How does an antibody hold a largely helical surface that mixes oily side chains with polar and charged ones? It must cover the nonpolar patches without burying a polar group that has no partner. Our target, intraflagellar transport protein 56-like protein from Bilateria, poses this problem to an antibody Fv.

Target sequence, possibly a single domain: MGQFFYSAKAFDLLEKIDTNPEYWEGKRGACCGLFQMIVAKKEPKEMIHEIFTLLRNSSNPQTEQIIKVMKNWGKENNVIV

Starting design: VH: EVQLVESGGGLVQPGGSLRLSCATSGYSAGVLYSHWVRQAPGKGLEWVASIDLISGTTNYNQRFKGRFTISLDKSKRTAYLQMNSLRAEDTAVYYCASSFYSFFRYWGQGTLVTVSS VL: DIQMTQSPSSLSASVGDRVTITCRASQSVDRLGYTFLHWYQQKPGKAPKVLISYASYLYSGVPSRFSGSGSGTDFTLTISSLQPEDFATYYCQHYDSYLWTFGQGTKVEIK

Folding the sequences together gives this model.
């Protein structure tokens, strides 16, 4: 069973409690991993909406840049986002 | 058609320096990292360094820390590898590669660096 | 500091043979319920190409005769029926915490 989603949710909760940059890095990594699993068809494509929600819960300036890169990968690989 | 194009390879004497460039062309790369990976003649692949294309954070194979520096010019979409204090064992084809996360999605064709008197 | 060791270092096989290559990690490469182990093919004079991601997922455009399996420390790449175009060197690659590590490679030669 893939755990990227649960790891991303855990880091999201930790980030809400404490502004430690390690929690953002953990959430970003888990969200990127989950996206890779969606592209690899090991996770449902509908999980992309959960990724965007989790990333956007941060006020981190990287958020929209990462989402743009994910959308571009999706276009290149016929993954609807 | 994402393409990675390395340049800057050549012949250099031991102790010398060389800067490699990796230019990215094409519409959206769908990647978050740029890397250098080398391959000595007849040998395997060896990861050298990576740079986060958004944050600029760098990571190095410890074997090269202090001698090699990866950097990024975001406006040119070009990554660089500055190689100092070169040794004969640094002779290799140097590939640039890019990844979204954990595996290398795109590769250049490589540039040869020869370190010899 | 995870080392990746491939075996065999080289092999010769005939067209149609089943070929098995192994990659062994010095420590588990599983993280977050996923296995950060990838396989590449490199033909002479060419850059590598990814074949399999996350131990077992066939990358887009790769023929179905390629498959991967394993978890933890022991991984296998299998070519179910070797073809002439499969003459190449194969590498496993691990990712952990911003470090990318290759195995030493396995050269596959056609008899």
């Amino acid at each position: 069973m893939g755990q990227f989603f649960y790891s991303a949710k855990a880091f999201d909760l930790l980030e809400k409690i404490d502004t430690n940059p390690e929690y953002w890095e953990g959430k970003r990594g888990a969200c990127c991993g989950l996206f890779q699993m969606i592209v690899a068809k090991k996770e449902p494509k509908e999980m992309i909406h959960e990724i965007f929600t989790l990333l956007r819960n941060s006020s981190n300036p990287q958020t929209e840049q990462i989402i743009k890169v994910m959308k571009n990968w999706g276009k290149e690989n016929n993954v609807i986002v | 058609e994402v393409q990675l194009v390395e340049s800057g390879g050549g012949l250099v004497q031991p102790g010398g320096s060389l800067r490699l460039s990796c230019a990215t062309s094409g519409y959206s790369a769908g990647v978050l990292y740029s890397h250098w990976v080398r391959q000595a003649p007849g040998k395997g692949l060896e990861w050298v360094a990576s740079i986060d294309l958004i944050s600029g954070t760098t990571n190095y194979n410890q074997r090269f820390k202090g001698r090699f520096t990866i950097s990024l010019d975001k406006s040119k979409r070009t990554a660089y590898l500055q190689m100092n204090s070169l040794r004969a064992e640094d002779t290799a084809v140097y590939y640039c590669a890019s990844s979204f996360y954990s595996f290398f999605r795109y590769w250049g064709q490589g540039t040869l660096v020869t370190v010899s008197s | 500091d995870i080392q990746m060791t491939q075996s065999p270092s080289s092999l010769s096989a005939s067209v149609g043979d089943r070929v098995t290559i192994t990659c062994r990690a010095s420590q588990s490469v599983d993280r977050l319920g996923y296995t950060f182990l990838h396989w590449y093919q490199q033909k002479p004079g060419k850059a590598p190409k990814v074949l399999i991601s996350y131990a077992s997922y066939l990358y887009s455009g790769v023929p179905s005769r390629f498959s991967g399996s394993g978890s933890g420390t022991d991984f296998t790449l299998t070519i179910s029926s070797l073809q002439p175009e499969d003459f190449a060197t194969y590498y496993c690659q691990h990712y952990d915490s911003y470090l990318w590590t290759f195995g030493q490679g396995t050269k596959v030669e056609i008899k």

All structures and outcomes here are predictions, not experimental results. Binder residues are marked heavy or light, and numbering runs sequentially along each chain. Each variant is built on the current lead, initially the starting design.

We begin with heavy A29H and heavy Y33D, where the old residues graze target E76 and R28, respectively. Next to the current lead, this variant is predicted to bind far worse. No reliable pose emerges, and we cannot separate the effects of the two edits.

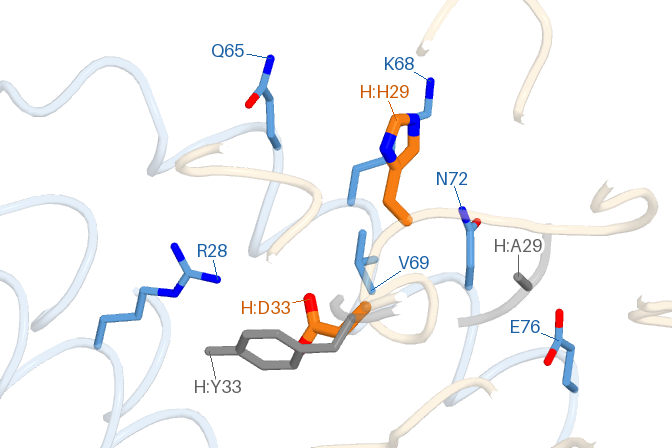
Heavy A29H and Y33D on the earlier pose near target R28 and E76, with old side chains gray, new ones orange and target residues blue. Each close-up shows one of several predicted models, with close polar atoms joined by dashes; a bond that most other predictions lack is treated as absent in the text.

Light G33P replaces a CDR-L1 glycine that brushes target Q3. Modelled in complex, the variant seems a weaker binder. Proline rests against target Q3, but light L32 loses target F4 and light Y57 loses target A40. The loop may need glycine's backbone freedom.

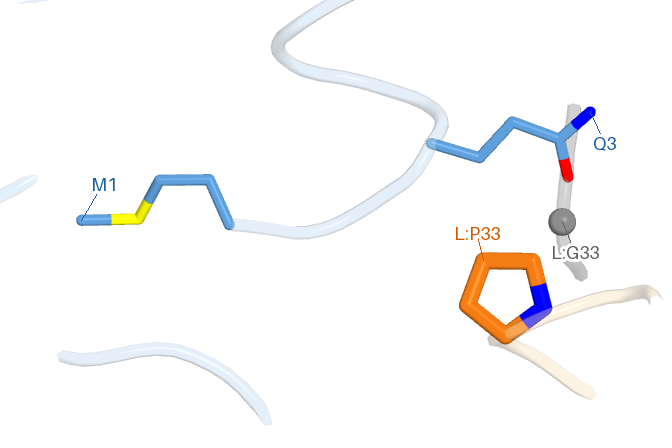
Light G33P beside target M1 and Q3.

Let's talk about light L32F with light G33I. The leucine touches target F4 and shares a backbone hydrogen bond with target Q3, which the glycine skims. The pair is predicted to hurt binding. The pose is uncertain, though a branched residue replacing glycine could strain the loop.

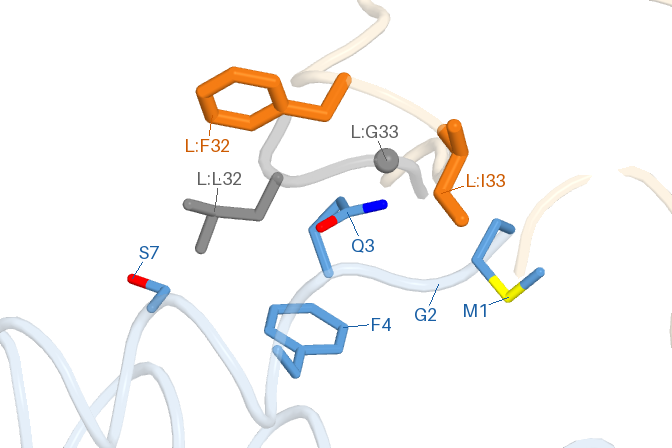
Light L32F and G33I on the earlier pose near target Q3, F4 and S7.

Heavy I54V shortens a residue lying against target Q62, Q65 and I66, while heavy Y101S removes a ring covering target G29, C32, G33 and Q36. Adding both should make binding much weaker. No dependable complex results. Lost nonpolar surface is a plausible cause, at either position or both.

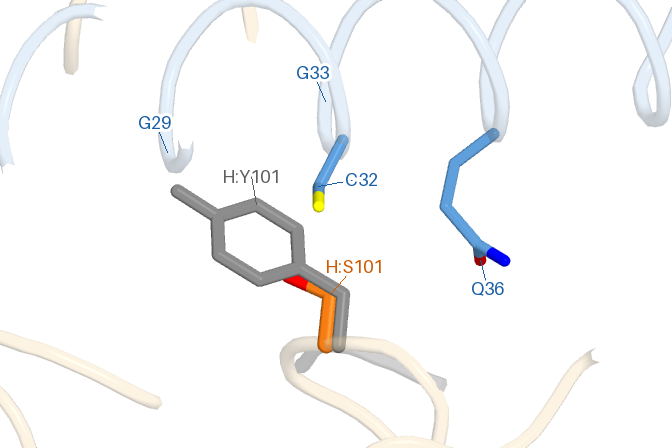
Heavy Y101S on the earlier pose near target G29, C32, G33 and Q36.

Heavy L32G removes the CDR-H1 side chain that meets target V69. Compared with the current lead, predicted binding is far poorer. The binder finds no convincing placement, perhaps because glycine both gives up a hydrophobic contact and loosens the loop.

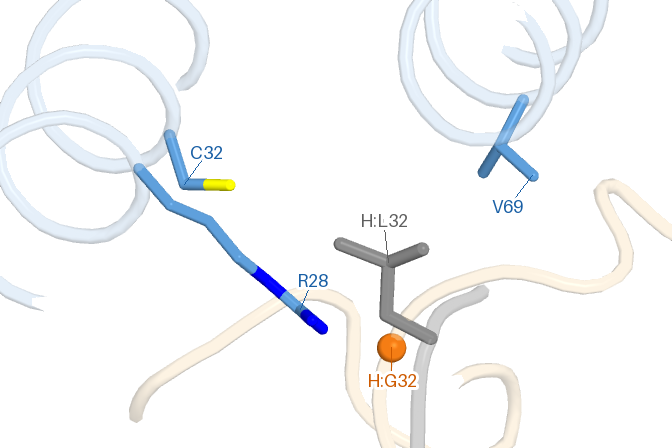
Heavy L32G on the earlier pose near target R28, C32 and V69.

Heavy Y101W enlarges the CDR-H3 ring over target G29, C32, G33 and Q36. The modelled variant appears to bind more strongly and becomes the current lead. Tryptophan keeps target G29, C32 and G33 and trades Q36 for F4. Glycines leave a helix face open, and the broad indole probably covers it better. The gain comes despite losses elsewhere, including the salt bridge from heavy R105 to target E76.

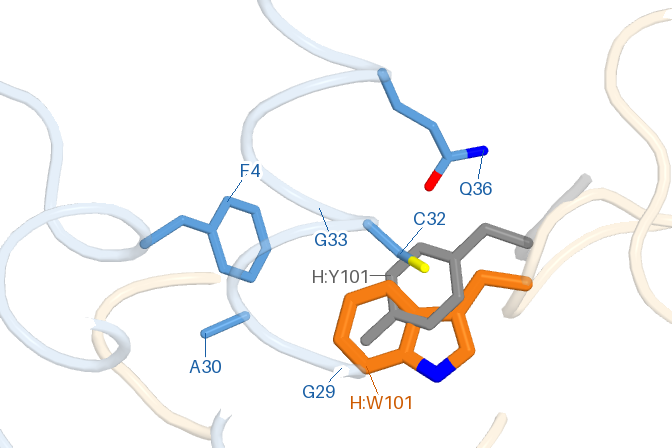
Heavy Y101W among target F4, G29, C32, G33 and Q36.

Consider light L32F alone, where the leucine now contacts target F4 and S7. It is predicted to help binding, and we carry it forward. Phenylalanine keeps both contacts and reaches target F11, apparently extending an aromatic cluster. This casts suspicion on light G33I in the earlier pair, although the lead has changed since then.

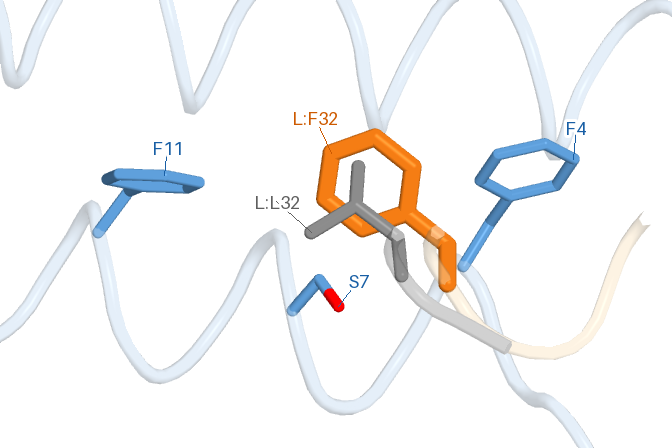
Light L32F beside target F4, S7 and F11.

Light Y34Q replaces a ring lying across target G2, Q3, F4 and M37. This edit should make binding weaker. Glutamine retains only target F4, and its amide may be a poor match for that nonpolar neighbour.

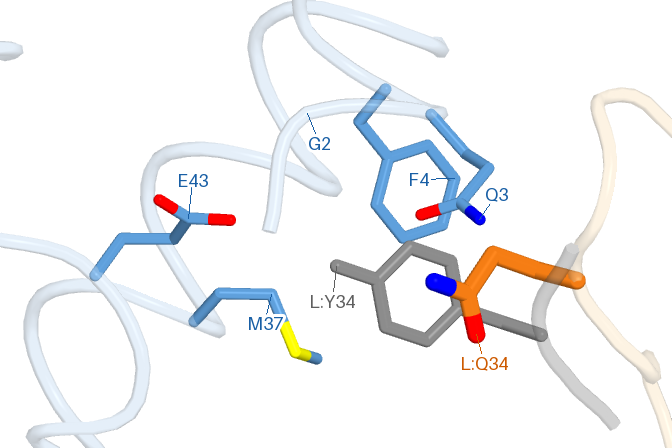
Light Y34Q with target G2, Q3, F4, M37 and E43.

Heavy F100Y adds a hydroxyl to a ring nestled among target C32, F35, Q36, M70 and W73. Next to the current lead, the variant is expected to bind far worse. No trustworthy pose remains. The mostly hydrophobic pocket probably lacks room or a partner for the hydroxyl.

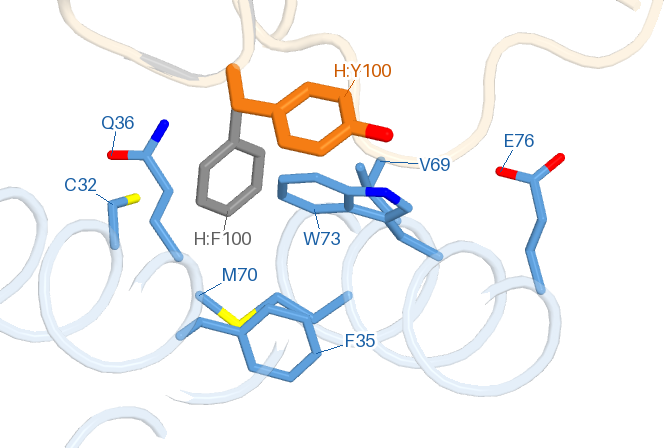
Heavy F100Y on the earlier pose near target C32, F35, M70 and W73.

Heavy Y27L comes with light Y34D. The first tyrosine only grazes target E76, while the second spans target G2, Q3, F4 and M37. In the model this seems a much weaker binder, with no settled pose. A carboxylate near target F4 and E43 could be costly, but the heavy edit may also contribute.

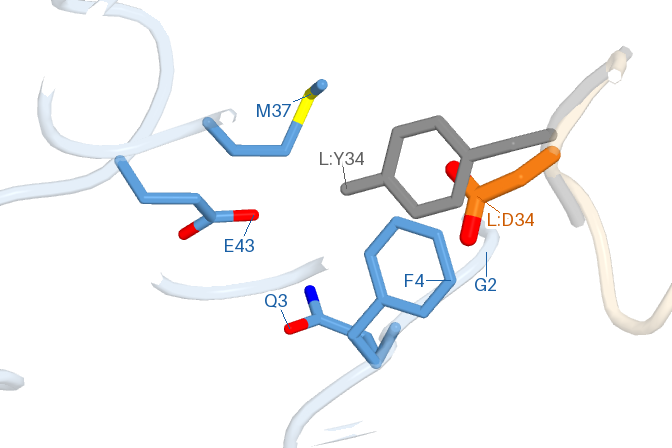
Light Y34D on the earlier pose near target F4, M37 and E43.

Now take heavy F100S, which removes the ring from among target C32, F35, Q36, M70 and W73. It is predicted to hurt binding badly. The complex cannot be placed reliably, and serine presumably leaves the pocket empty. Together with the tyrosine result, this suggests a need for both the size and the nonpolar character of phenylalanine.

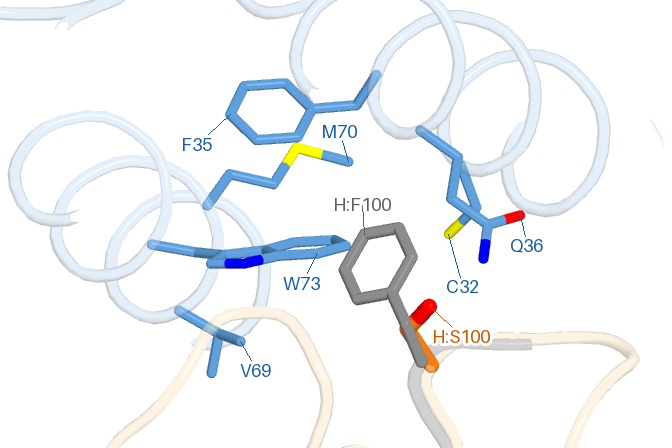
Heavy F100S on the earlier pose near target C32, F35, M70 and W73.

Heavy Y33L changes a residue in only glancing contact with target R28. Adding it should weaken binding greatly. Leucine makes no lasting contact. The heavy CDR-H3 loop gains contacts with target V69 and Q36, while light-chain contacts with target Q3, S7 and M37 drop away. The tyrosine may help orient the binder, but these shifts do not explain so large an effect.

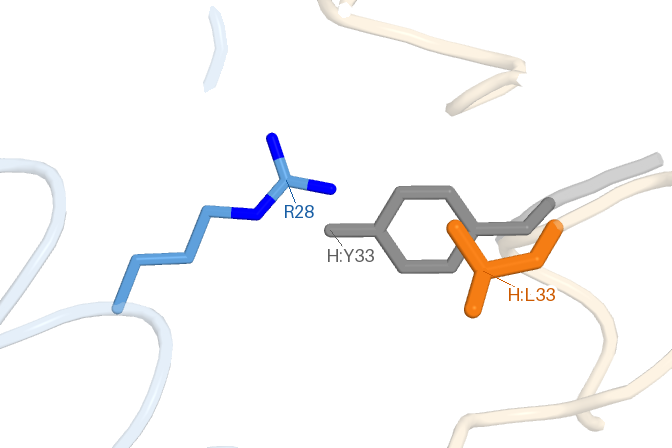
Heavy Y33L beside target R28.

Light G33T is paired with light Y98F. The glycine now has no consistent partner, and the tyrosine hydrogen-bonds to target E25. Against the current lead, computed binding is far worse. Threonine bonds to the backbone of target Q3, phenylalanine merely rests on target E25, and heavy W101 loses target F4. Either the missing hydroxyl or a stiffer loop might outweigh the new bond.

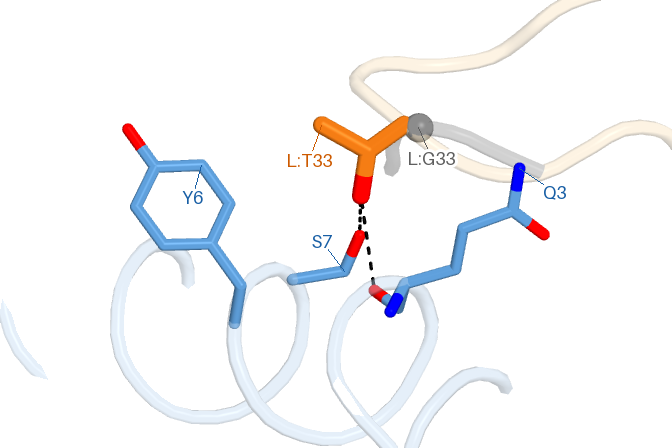
Light G33T near target Q3, Y6 and S7, with the old binder laid onto the new pose.

Light Y57G strips a CDR-L2 ring from target M37 and K42. Modelled with the target, the variant looks a far weaker binder. Glycine scarcely reaches target K42, and heavy W101 and light F32 lose part of their packing. New polar links from heavy R105 and Y106 to target E76 apparently cannot compensate.

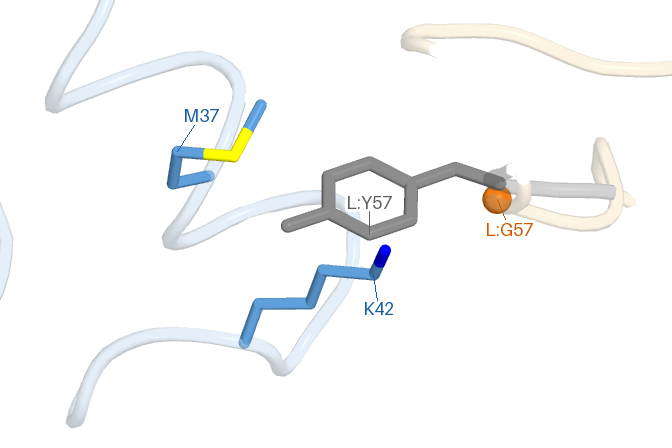
Light Y57G beside target M37 and K42.

Let's talk about heavy R105N with light Y34A. The arginine leans on target W73, and the tyrosine covers target G2, Q3, F4 and M37. Together the edits are predicted to help binding, and both are kept. Asparagine has no stable target contact, and alanine touches only target F4, so the contacts do not explain the gain. Alanine may suit that neighbour better than glutamine or aspartate does, but neither edit can be credited alone.

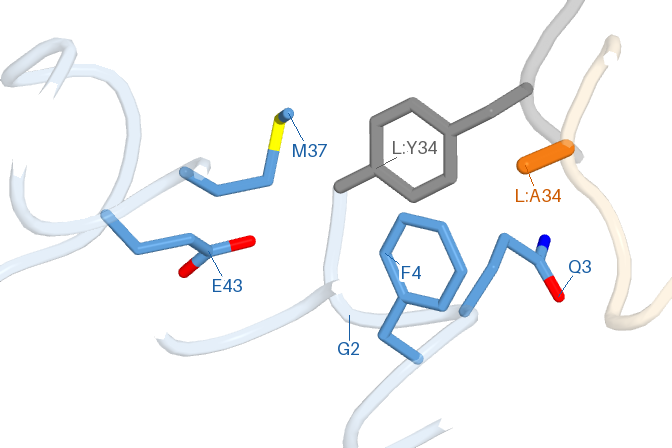
Light Y34A with target G2, Q3, F4, M37 and E43.

The best design overall carries heavy Y101W and R105N with light L32F and Y34A. It has a confidently modelled interface and is predicted to bind far better than the start.

Final design: VH: EVQLVESGGGLVQPGGSLRLSCATSGYSAGVLYSHWVRQAPGKGLEWVASIDLISGTTNYNQRFKGRFTISLDKSKRTAYLQMNSLRAEDTAVYYCASSFWSFFNYWGQGTLVTVSS VL: DIQMTQSPSSLSASVGDRVTITCRASQSVDRFGATFLHWYQQKPGKAPKVLISYASYLYSGVPSRFSGSGSGTDFTLTISSLQPEDFATYYCQHYDSYLWTFGQGTKVEIK

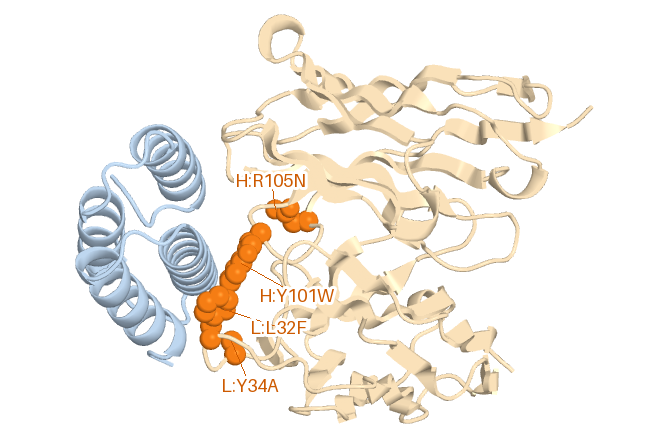
The final complex, with the target pale blue, the binder pale orange and side chains that differ from the start as orange spheres.

What does this target want? The predictions favor an aromatic core, with heavy F100 in the pocket lined by target F35, M70 and W73, and heavy W101 over target G29 and G33. They favor enclosing target F4 with that tryptophan and light F32, F36 and Y54, while light Y57 covers target M37 and K42. A small light A34 is favored in the company of heavy N105.

Around this core, the preferred model keeps aliphatic heavy L32 and I54 against target V69 and I66, respectively. It also supplies polar partners: heavy Y33 and D52 for target R28, heavy S28 for target N72, and light Y54 for target Q36.

The predictions argue against polar replacements at heavy 100 or light 34, cutting heavy L32 or light Y57 back to glycine, and giving up heavy Y33 or light G33, however little those two seem to touch the target.